Student: The target is vitellogenin-1 (vit-1) from Caenorhabditis elegans: SVCKVQKNQIRTFDDVLYNTPLTTCYSLIAKDCSEEPTFAVLSKKTEKNSEEMIIKVIRGEQEIVAQLQNEEIRVKVDGKKILSEDYSAHQIERLGESDIVIELPEGEVRFDGYTIKTQLPSYSRKNQLCGLCGNNDDESTNEFYTSDNTETKDIEEFHRSYLLKNEECE
The starting design is an antibody Fv, numbered sequentially along each chain: VH: EVQLVQSGAEVKKPGSSVKVSCKASGGTFSNYGISWVRQAPGQGLEWMGVIIPIFGTANYAQKFQGRVTITADESTSTAYMELSSLRSEDTAVYYCARGKYRGSYFDYWGQGTLVTVSS VL: NFMLTQPHSVSESPGKTVTISCTRSSGSIASYYVQWYQQRPGSAPTTVIYEDNQRPSGVPDRFSGSIDSSSNSASLTISGLKTEDEADYYCQSYDSSTHWVVFGGGTKLTVL

Co-folded model of the target and the binder:
Amino acid sequence: SVCKVQKNQIRTFDDVLYNTPLTTCYSLIAKDCSEEPTFAVLSKKTEKNSEEMIIKVIRGEQEIVAQLQNEEIRVKVDGKKILSEDYSAHQIERLGESDIVIELPEGEVRFDGYTIKTQLPSYSRKNQLCGLCGNNDDESTNEFYTSDNTETKDIEEFHRSYLLKNEECE
Amino acid sequence: EVQLVQSGAEVKKPGSSVKVSCKASGGTFSNYGISWVRQAPGQGLEWMGVIIPIFGTANYAQKFQGRVTITADESTSTAYMELSSLRSEDTAVYYCARGKYRGSYFDYWGQGTLVTVSS
Amino acid sequence: NFMLTQPHSVSESPGKTVTISCTRSSGSIASYYVQWYQQRPGSAPTTVIYEDNQRPSGVPDRFSGSIDSSSNSASLTISGLKTEDEADYYCQSYDSSTHWVVFGGGTKLTVL
Repeated sequence: SVCKVQKNQIRTFDDVLYNTPLTTCYSLIAKDCSEEPTFAVLSKKTEKNSEEMIIKVIRGEQEIVAQLQNEEIRVKVDGKKILSEDYSAHQIERLGESDIVIELPEGEVRFDGYTIKTQLPSYSRKNQLCGLCGNNDDESTNEFYTSDNTETKDIEEFHRSYLLKNEECE
Repeated sequence: EVQLVQSGAEVKKPGSSVKVSCKASGGTFSNYGISWVRQAPGQGLEWMGVIIPIFGTANYAQKFQGRVTITADESTSTAYMELSSLRSEDTAVYYCARGKYRGSYFDYWGQGTLVTVSS
Repeated sequence: NFMLTQPHSVSESPGKTVTISCTRSSGSIASYYVQWYQQRPGSAPTTVIYEDNQRPSGVPDRFSGSIDSSSNSASLTISGLKTEDEADYYCQSYDSSTHWVVFGGGTKLTVL
């Protein structure tokens, strides 16, 4: 299963396509919402009217932040910039100047500054995933579940429930 | 131990199709990309494509676009490569290879399947 | 979009060291990881080096990989050559613009 975030749209793990006007505040894209969470993927826009994103991946006790700067992906692990020669030590693979893959416990996240692809096995974590990418339950219904697990058909309510708003972002 | 076991050798006539299977065992199937690589007699390795959704499902080398279809069945841990409109130049050993997500490197290879195209 | 050029053949005596080059025709060799595969006659390839200089489990430390940005090339170095090292060797890199895998033409190593 793959969730794709690009050009203000999300195609969920369950193949549901909808508009998601991401903001300069982080939104939860996909998370292991089991009793023992193993990862979370978050994203925000670099600027209000940009298609360029910043990705944050929380994996175990590590926080990985990546963004495109000057046509090149810049990666920080726990706030420290790392060079491509050190990527493999952090289970990160450089595919090109602007394209990386970050390993997850049972999947991966690919990011190039403009597109986020989160890939998980189809058998993994049914009904235990949460976020804007949905729950990976093989159903393509119009039903969305907010962060407090409330069913809604209101896409804005769905989006707001995963938004990490603060005073420094819009 | 991870193993990739491919279907047996095939002899085909020009203009027909072949479908080669690649069954994974001893490890996780769906977390990895399965690429297909061929090798004509006495020649080097030629990448044909991968089942990783760069465009949503699979990605193919331009040379094979329109003739190759790569699919996977997660319930059986099996990938398939179907090559149509066969020509004598398609005579080769066809390998499947596993790699992380898109086969940026391959950690395991199948044993190879010889496909002979002759009249 | 680019080619990886390898020598057609190299040969060396048992116990000696050989280096096989892999030169990228356009774009920087350093921008993408290079892998090396060994293929003995009649057998499937196996990985001997990944991510420029990493060895898979079970590959002896006499196999090493390196990158030379000034010549825009990668190298596979095999020290303490053994007759079992006689094989074809392929380098491989990646094209991010098309997301395609590119193999070098292959090098036949003969151990005399």
How does it sit on the target?

Tutor: It has no reliable placement. All structures and effects here are computed predictions, not measurements, and real binding may differ.

Student: Then neither VH N31 nor G33 has a known partner. Would VH N31->S + G33->A be preferred over the start?

Tutor: No, both designs are predicted to fare equally poorly. These small side chains leave the placement unresolved.

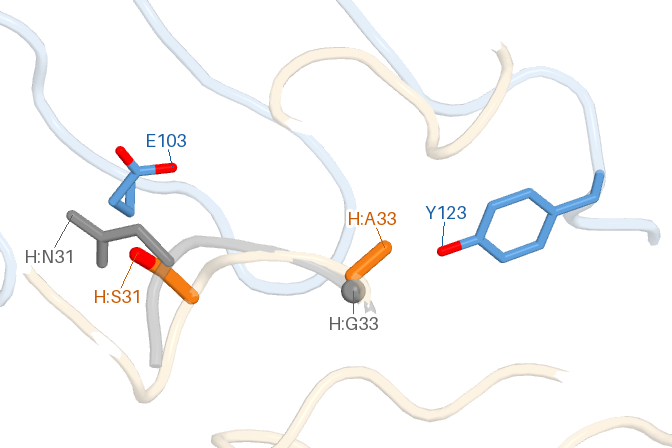
VH N31->S + G33->A, with old side chains gray, new ones orange, and target E103 and Y123 blue. Here and below, any dashes link polar atoms that lie close in one sampled model; some don't hold up in repeat predictions, and the text doesn't count them.

Student: Does VH G33->T alone hold the target more tightly?

Tutor: Seemingly not; the modelled grip stays just as poor with a branched side chain there.

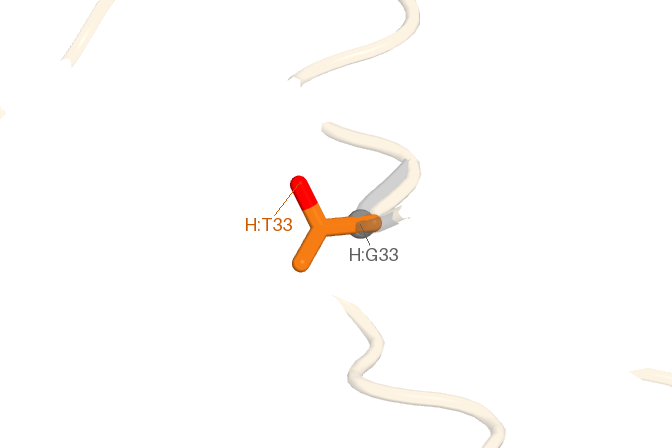
VH G33->T, with no target residue nearby.

Student: VH S104 has no defined contacts either. Does VH G33->A + S104->Y bring stronger binding?

Tutor: No, predicted binding matches the start. The added aromatic ring finds no dependable partner.

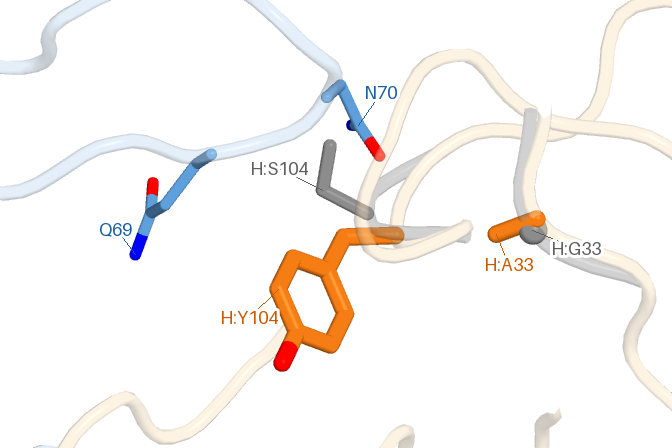
VH G33->A + S104->Y, with target Q69 and N70.

Student: Is VH G33->A + K100->R, also at unplaced positions, an improvement?

Tutor: No, it is predicted to be roughly equal. Exchanging one positive side chain for another leaves the pose uncertain.

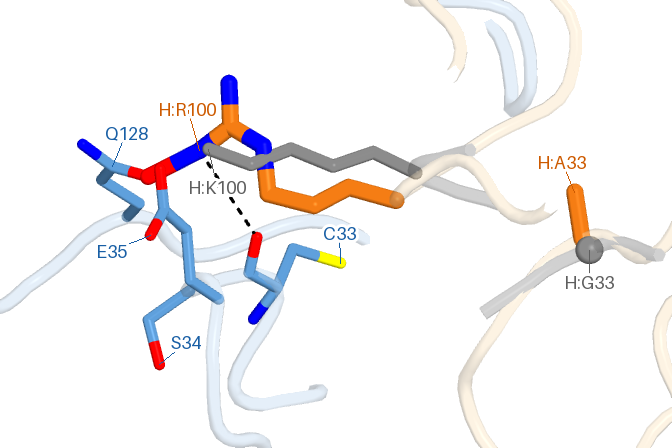
VH G33->A + K100->R, with target C33, S34, E35 and Q128.

Student: Would you expect VH G33->A + I52->M, which also alters CDR-H2, to loosen the hold?

Tutor: No, the computed hold is unchanged, and still poor. No clear pose emerges, so the start stays.

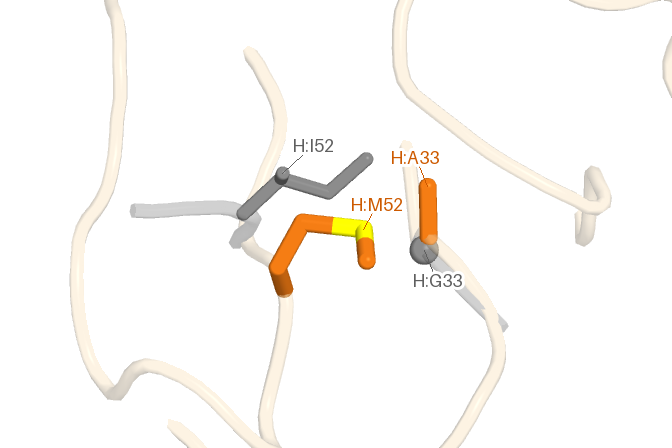
VH G33->A + I52->M, with no target residue nearby.

Student: Tell me if VH T28->P + VH N31->D + VL Y32->N, all without established contacts beforehand, compromises binding.

Tutor: It doesn't; predicted binding is far stronger, making this the best design so far. In a now defined pose, VH P28 rests against target N166 and E168. VH D31 forms a salt bridge and a backbone hydrogen bond with target K56, and lies against target L164. VL N32 only grazes target K80. Charge pairing and a loop stiffened by proline plausibly help, but no single mutation can take the credit.

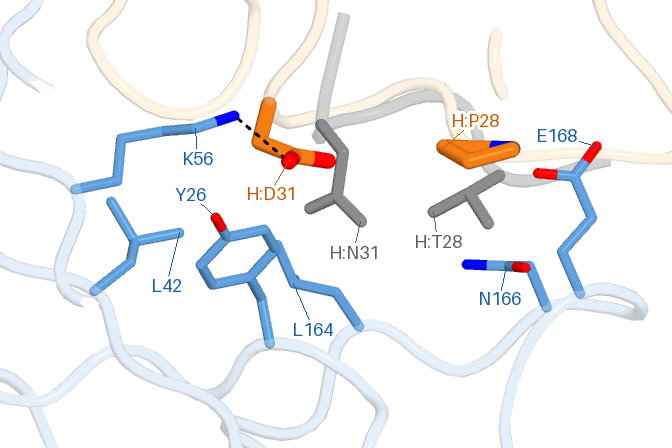
VH T28->P + N31->D, with target Y26, L42, K56, L164, N166 and E168.

Student: VH Y108 has no lasting target contact, and VL N32 has just that graze. Would VH Y108->I + VL N32->H be preferred over the best design so far?

Tutor: Yes, it is predicted to bind better, and both mutations carry forward. VH I108 stays off the target, while VL H32 hydrogen bonds to the backbone of target D78 and leans on target K80. VH G103 replaces VH S104 in bonding to that backbone. A better fit around this target loop may explain the gain, though either mutation could be responsible.

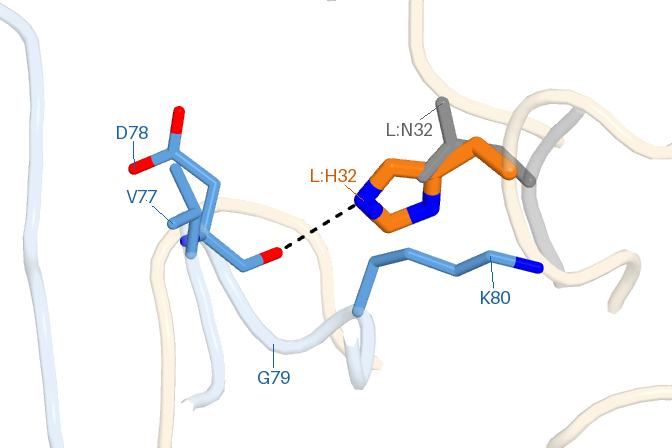
VL N32->H, with target V77, D78, G79 and K80.

Student: VH G33->A + VH V50->A + VL H32->N changes two noncontacting residues and that histidine. Does this mutant hold more tightly?

Tutor: Seemingly not; its predicted grip is similar, so it isn't kept. VL N32 lacks the bond to target D78, but VL S31 gains one to target K80, and VL H99 to target E61. These may compensate, or the histidine's bond may matter little.

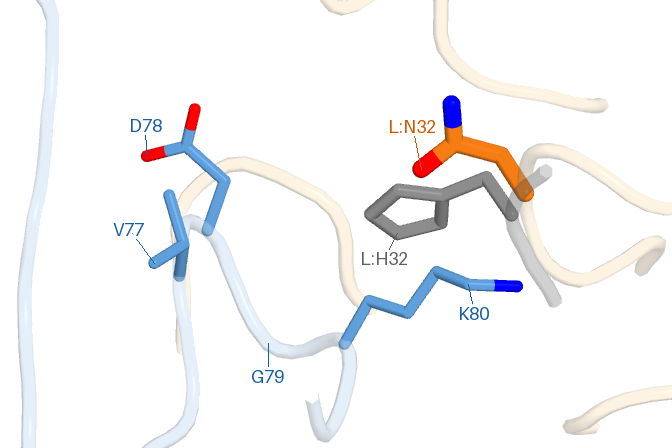
VL H32->N, with target V77, D78, G79 and K80.

Student: The VH G27 backbone bonds to target E167, and VL H99 rests on target E61 and Q62. Does VH G27->N + VL H99->A bring stronger binding?

Tutor: No, predicted binding weakens greatly, and the mutant is dropped. VH N27 bonds to target E167 and touches target N166, but VH P28 loses its packing, and VH D31 its backbone bond to target K56. VL A99 scarcely reaches target E61. Replacing flexible glycine may distort CDR-H1, while alanine offers less surface than histidine; either or both could be costly.

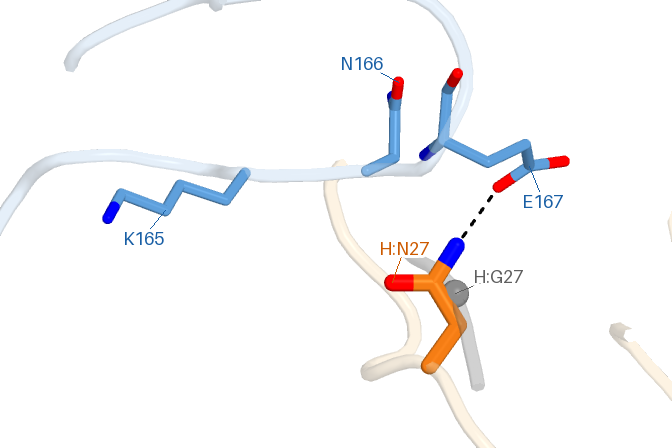
VH G27->N, with target K165, N166 and E167.

Student: VH Y105 makes no persistent contact with the target. Is VH Y105->A an improvement?

Tutor: No, it is a predicted step backward and isn't kept. Alanine makes no contact either, yet VH G27 loses its bond to target E167 and VH P28 leaves target E168, although VH I54 gains target L164. Removing the ring by itself may change how CDR-H3 supports neighbouring loops.

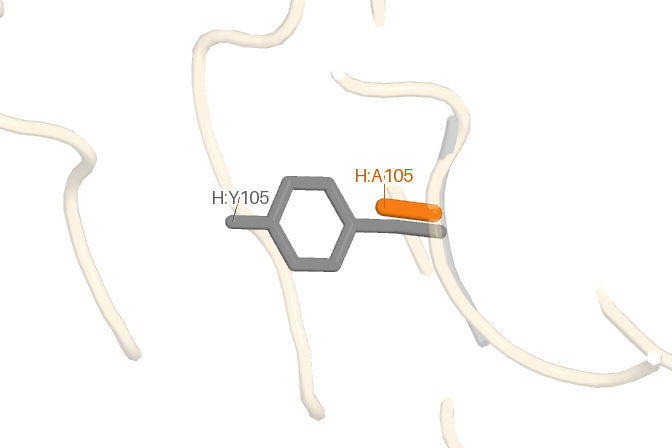
VH Y105->A, with no target residue nearby.

Student: VH G33 and I108 sit off the target, and VL T98 brushes target E61. Would you expect VH G33->A + VH I108->Y + VL T98->N to loosen the hold?

Tutor: No, the modelled hold is about the same, and the best design so far stands. The VH positions remain out of contact, and VL N98 still only brushes target E61. Gains and losses elsewhere seem to balance, so isoleucine at VH 108 looks dispensable here.

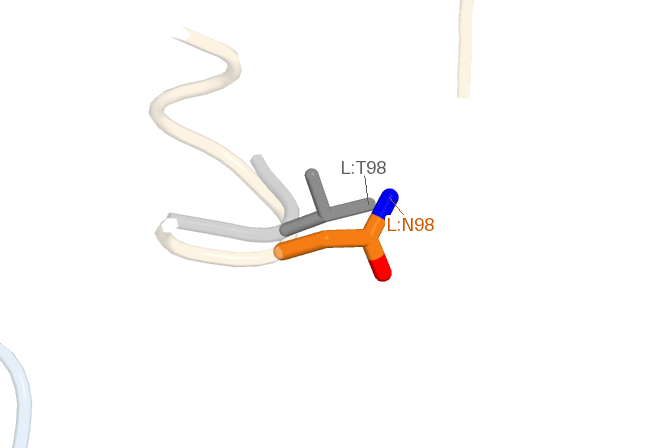
VL T98->N, with no target residue close enough to show.

Student: Neither VH G99 nor Y105 steadily touches the target. Tell me if VH G99->S + Y105->A compromises binding.

Tutor: It doesn't; predicted binding strengthens slightly, and both mutations carry forward. Neither new residue contacts the target, but VH I54 gains target L164, this time without losses elsewhere. Since the alanine alone hurts, serine appears to offset it, perhaps by steadying CDR-H3.

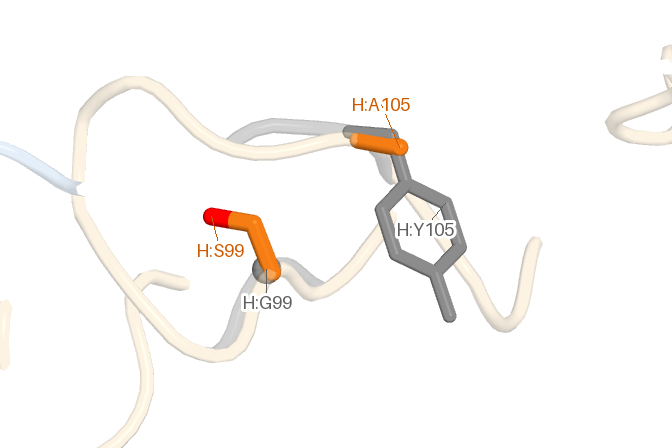
VH G99->S + Y105->A, with no target residue nearby.

Student: Would VH G33->A + V50->A, both at noncontacting positions, be preferred over that design?

Tutor: No, neither is expected to bind better, so the pair isn't adopted. The alanines also miss the target and leave the interface as it is.

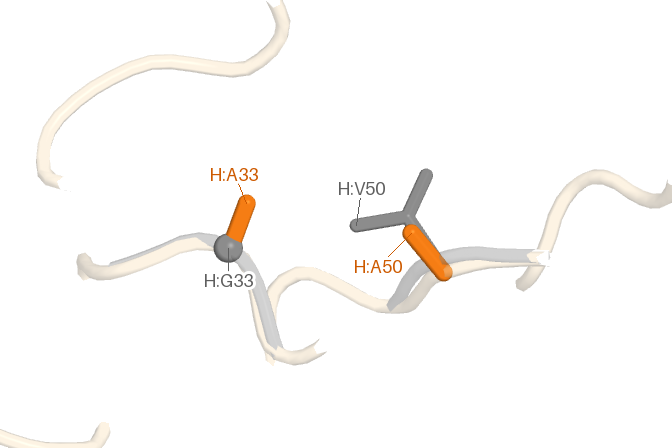
VH G33->A + V50->A, with no target residue nearby.

Student: VL H32 bonds to the backbone of target D78, and both it and VL Y33 lie against target K80. Does VL H32->E + Y33->N hold more tightly?

Tutor: Seemingly not; the predicted grip stays similar, and neither mutation is kept. Despite its opposite charge, VL E32 only skims target K80. VL N33 bonds to the backbone of target G79, and VH N59 and VL H99 gain bonds to target E61, possibly offsetting the lost contacts.

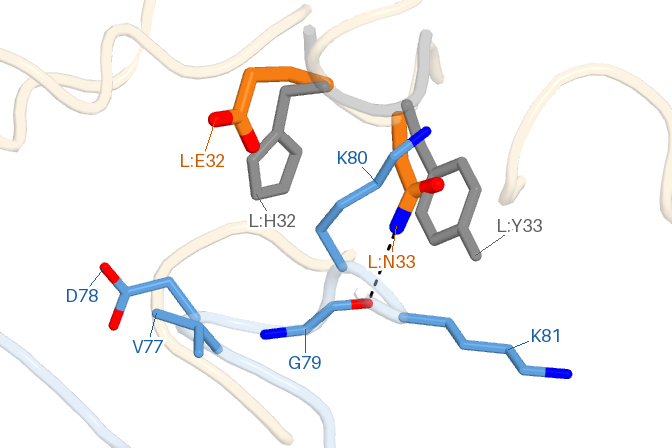
VL H32->E + Y33->N, with target V77, D78, G79, K80 and K81.

Student: Which design is best overall?

Tutor: The one carrying VH T28->P + N31->D + G99->S + Y105->A + Y108->I, together with VL Y32->H. It has a confidently modelled interface and is predicted to bind far better than the start: VH: EVQLVQSGAEVKKPGSSVKVSCKASGGPFSDYGISWVRQAPGQGLEWMGVIIPIFGTANYAQKFQGRVTITADESTSTAYMELSSLRSEDTAVYYCARSKYRGSAFDIWGQGTLVTVSS VL: NFMLTQPHSVSESPGKTVTISCTRSSGSIASHYVQWYQQRPGSAPTTVIYEDNQRPSGVPDRFSGSIDSSSNSASLTISGLKTEDEADYYCQSYDSSTHWVVFGGGTKLTVL

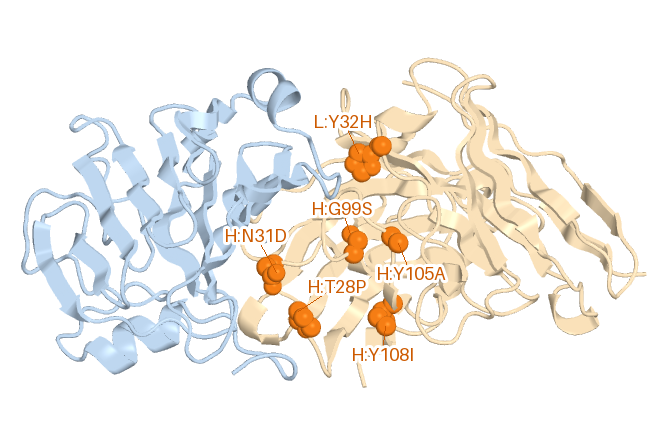
The final complex, with the target pale blue, the binder pale orange, and side chains that differ from the start as orange spheres.

Student: What does this target want from a binder?

Tutor: In CDR-H1, the predictions favor an acidic VH 31 facing target K56, proline at VH 28 against target N166 and E168, and glycine retained at VH 27. Hydrophobic VH I52, I54 and F55 cover a patch including target L28, F39, L42, I58 and L164. In CDR-H3, aromatic VH Y101 lies across target E63, V65 and K76, while VH R102 and G103 hydrogen bond to the target's backbone. Those CDR-H2 and CDR-H3 roles are read from the final pose alone.

Ring-bearing VL H32, Y33 and Y94 meet the target loop holding D78 and K80, and VL H99 meets target E61 and Q62. Other polar residues appear tolerated at VL 32 and 33.

The predictions argue against enlarging VH G27 while trimming VL H99, and against VH Y105->A without serine at VH 99. They show no benefit from mutants that vary VH 33 or 50.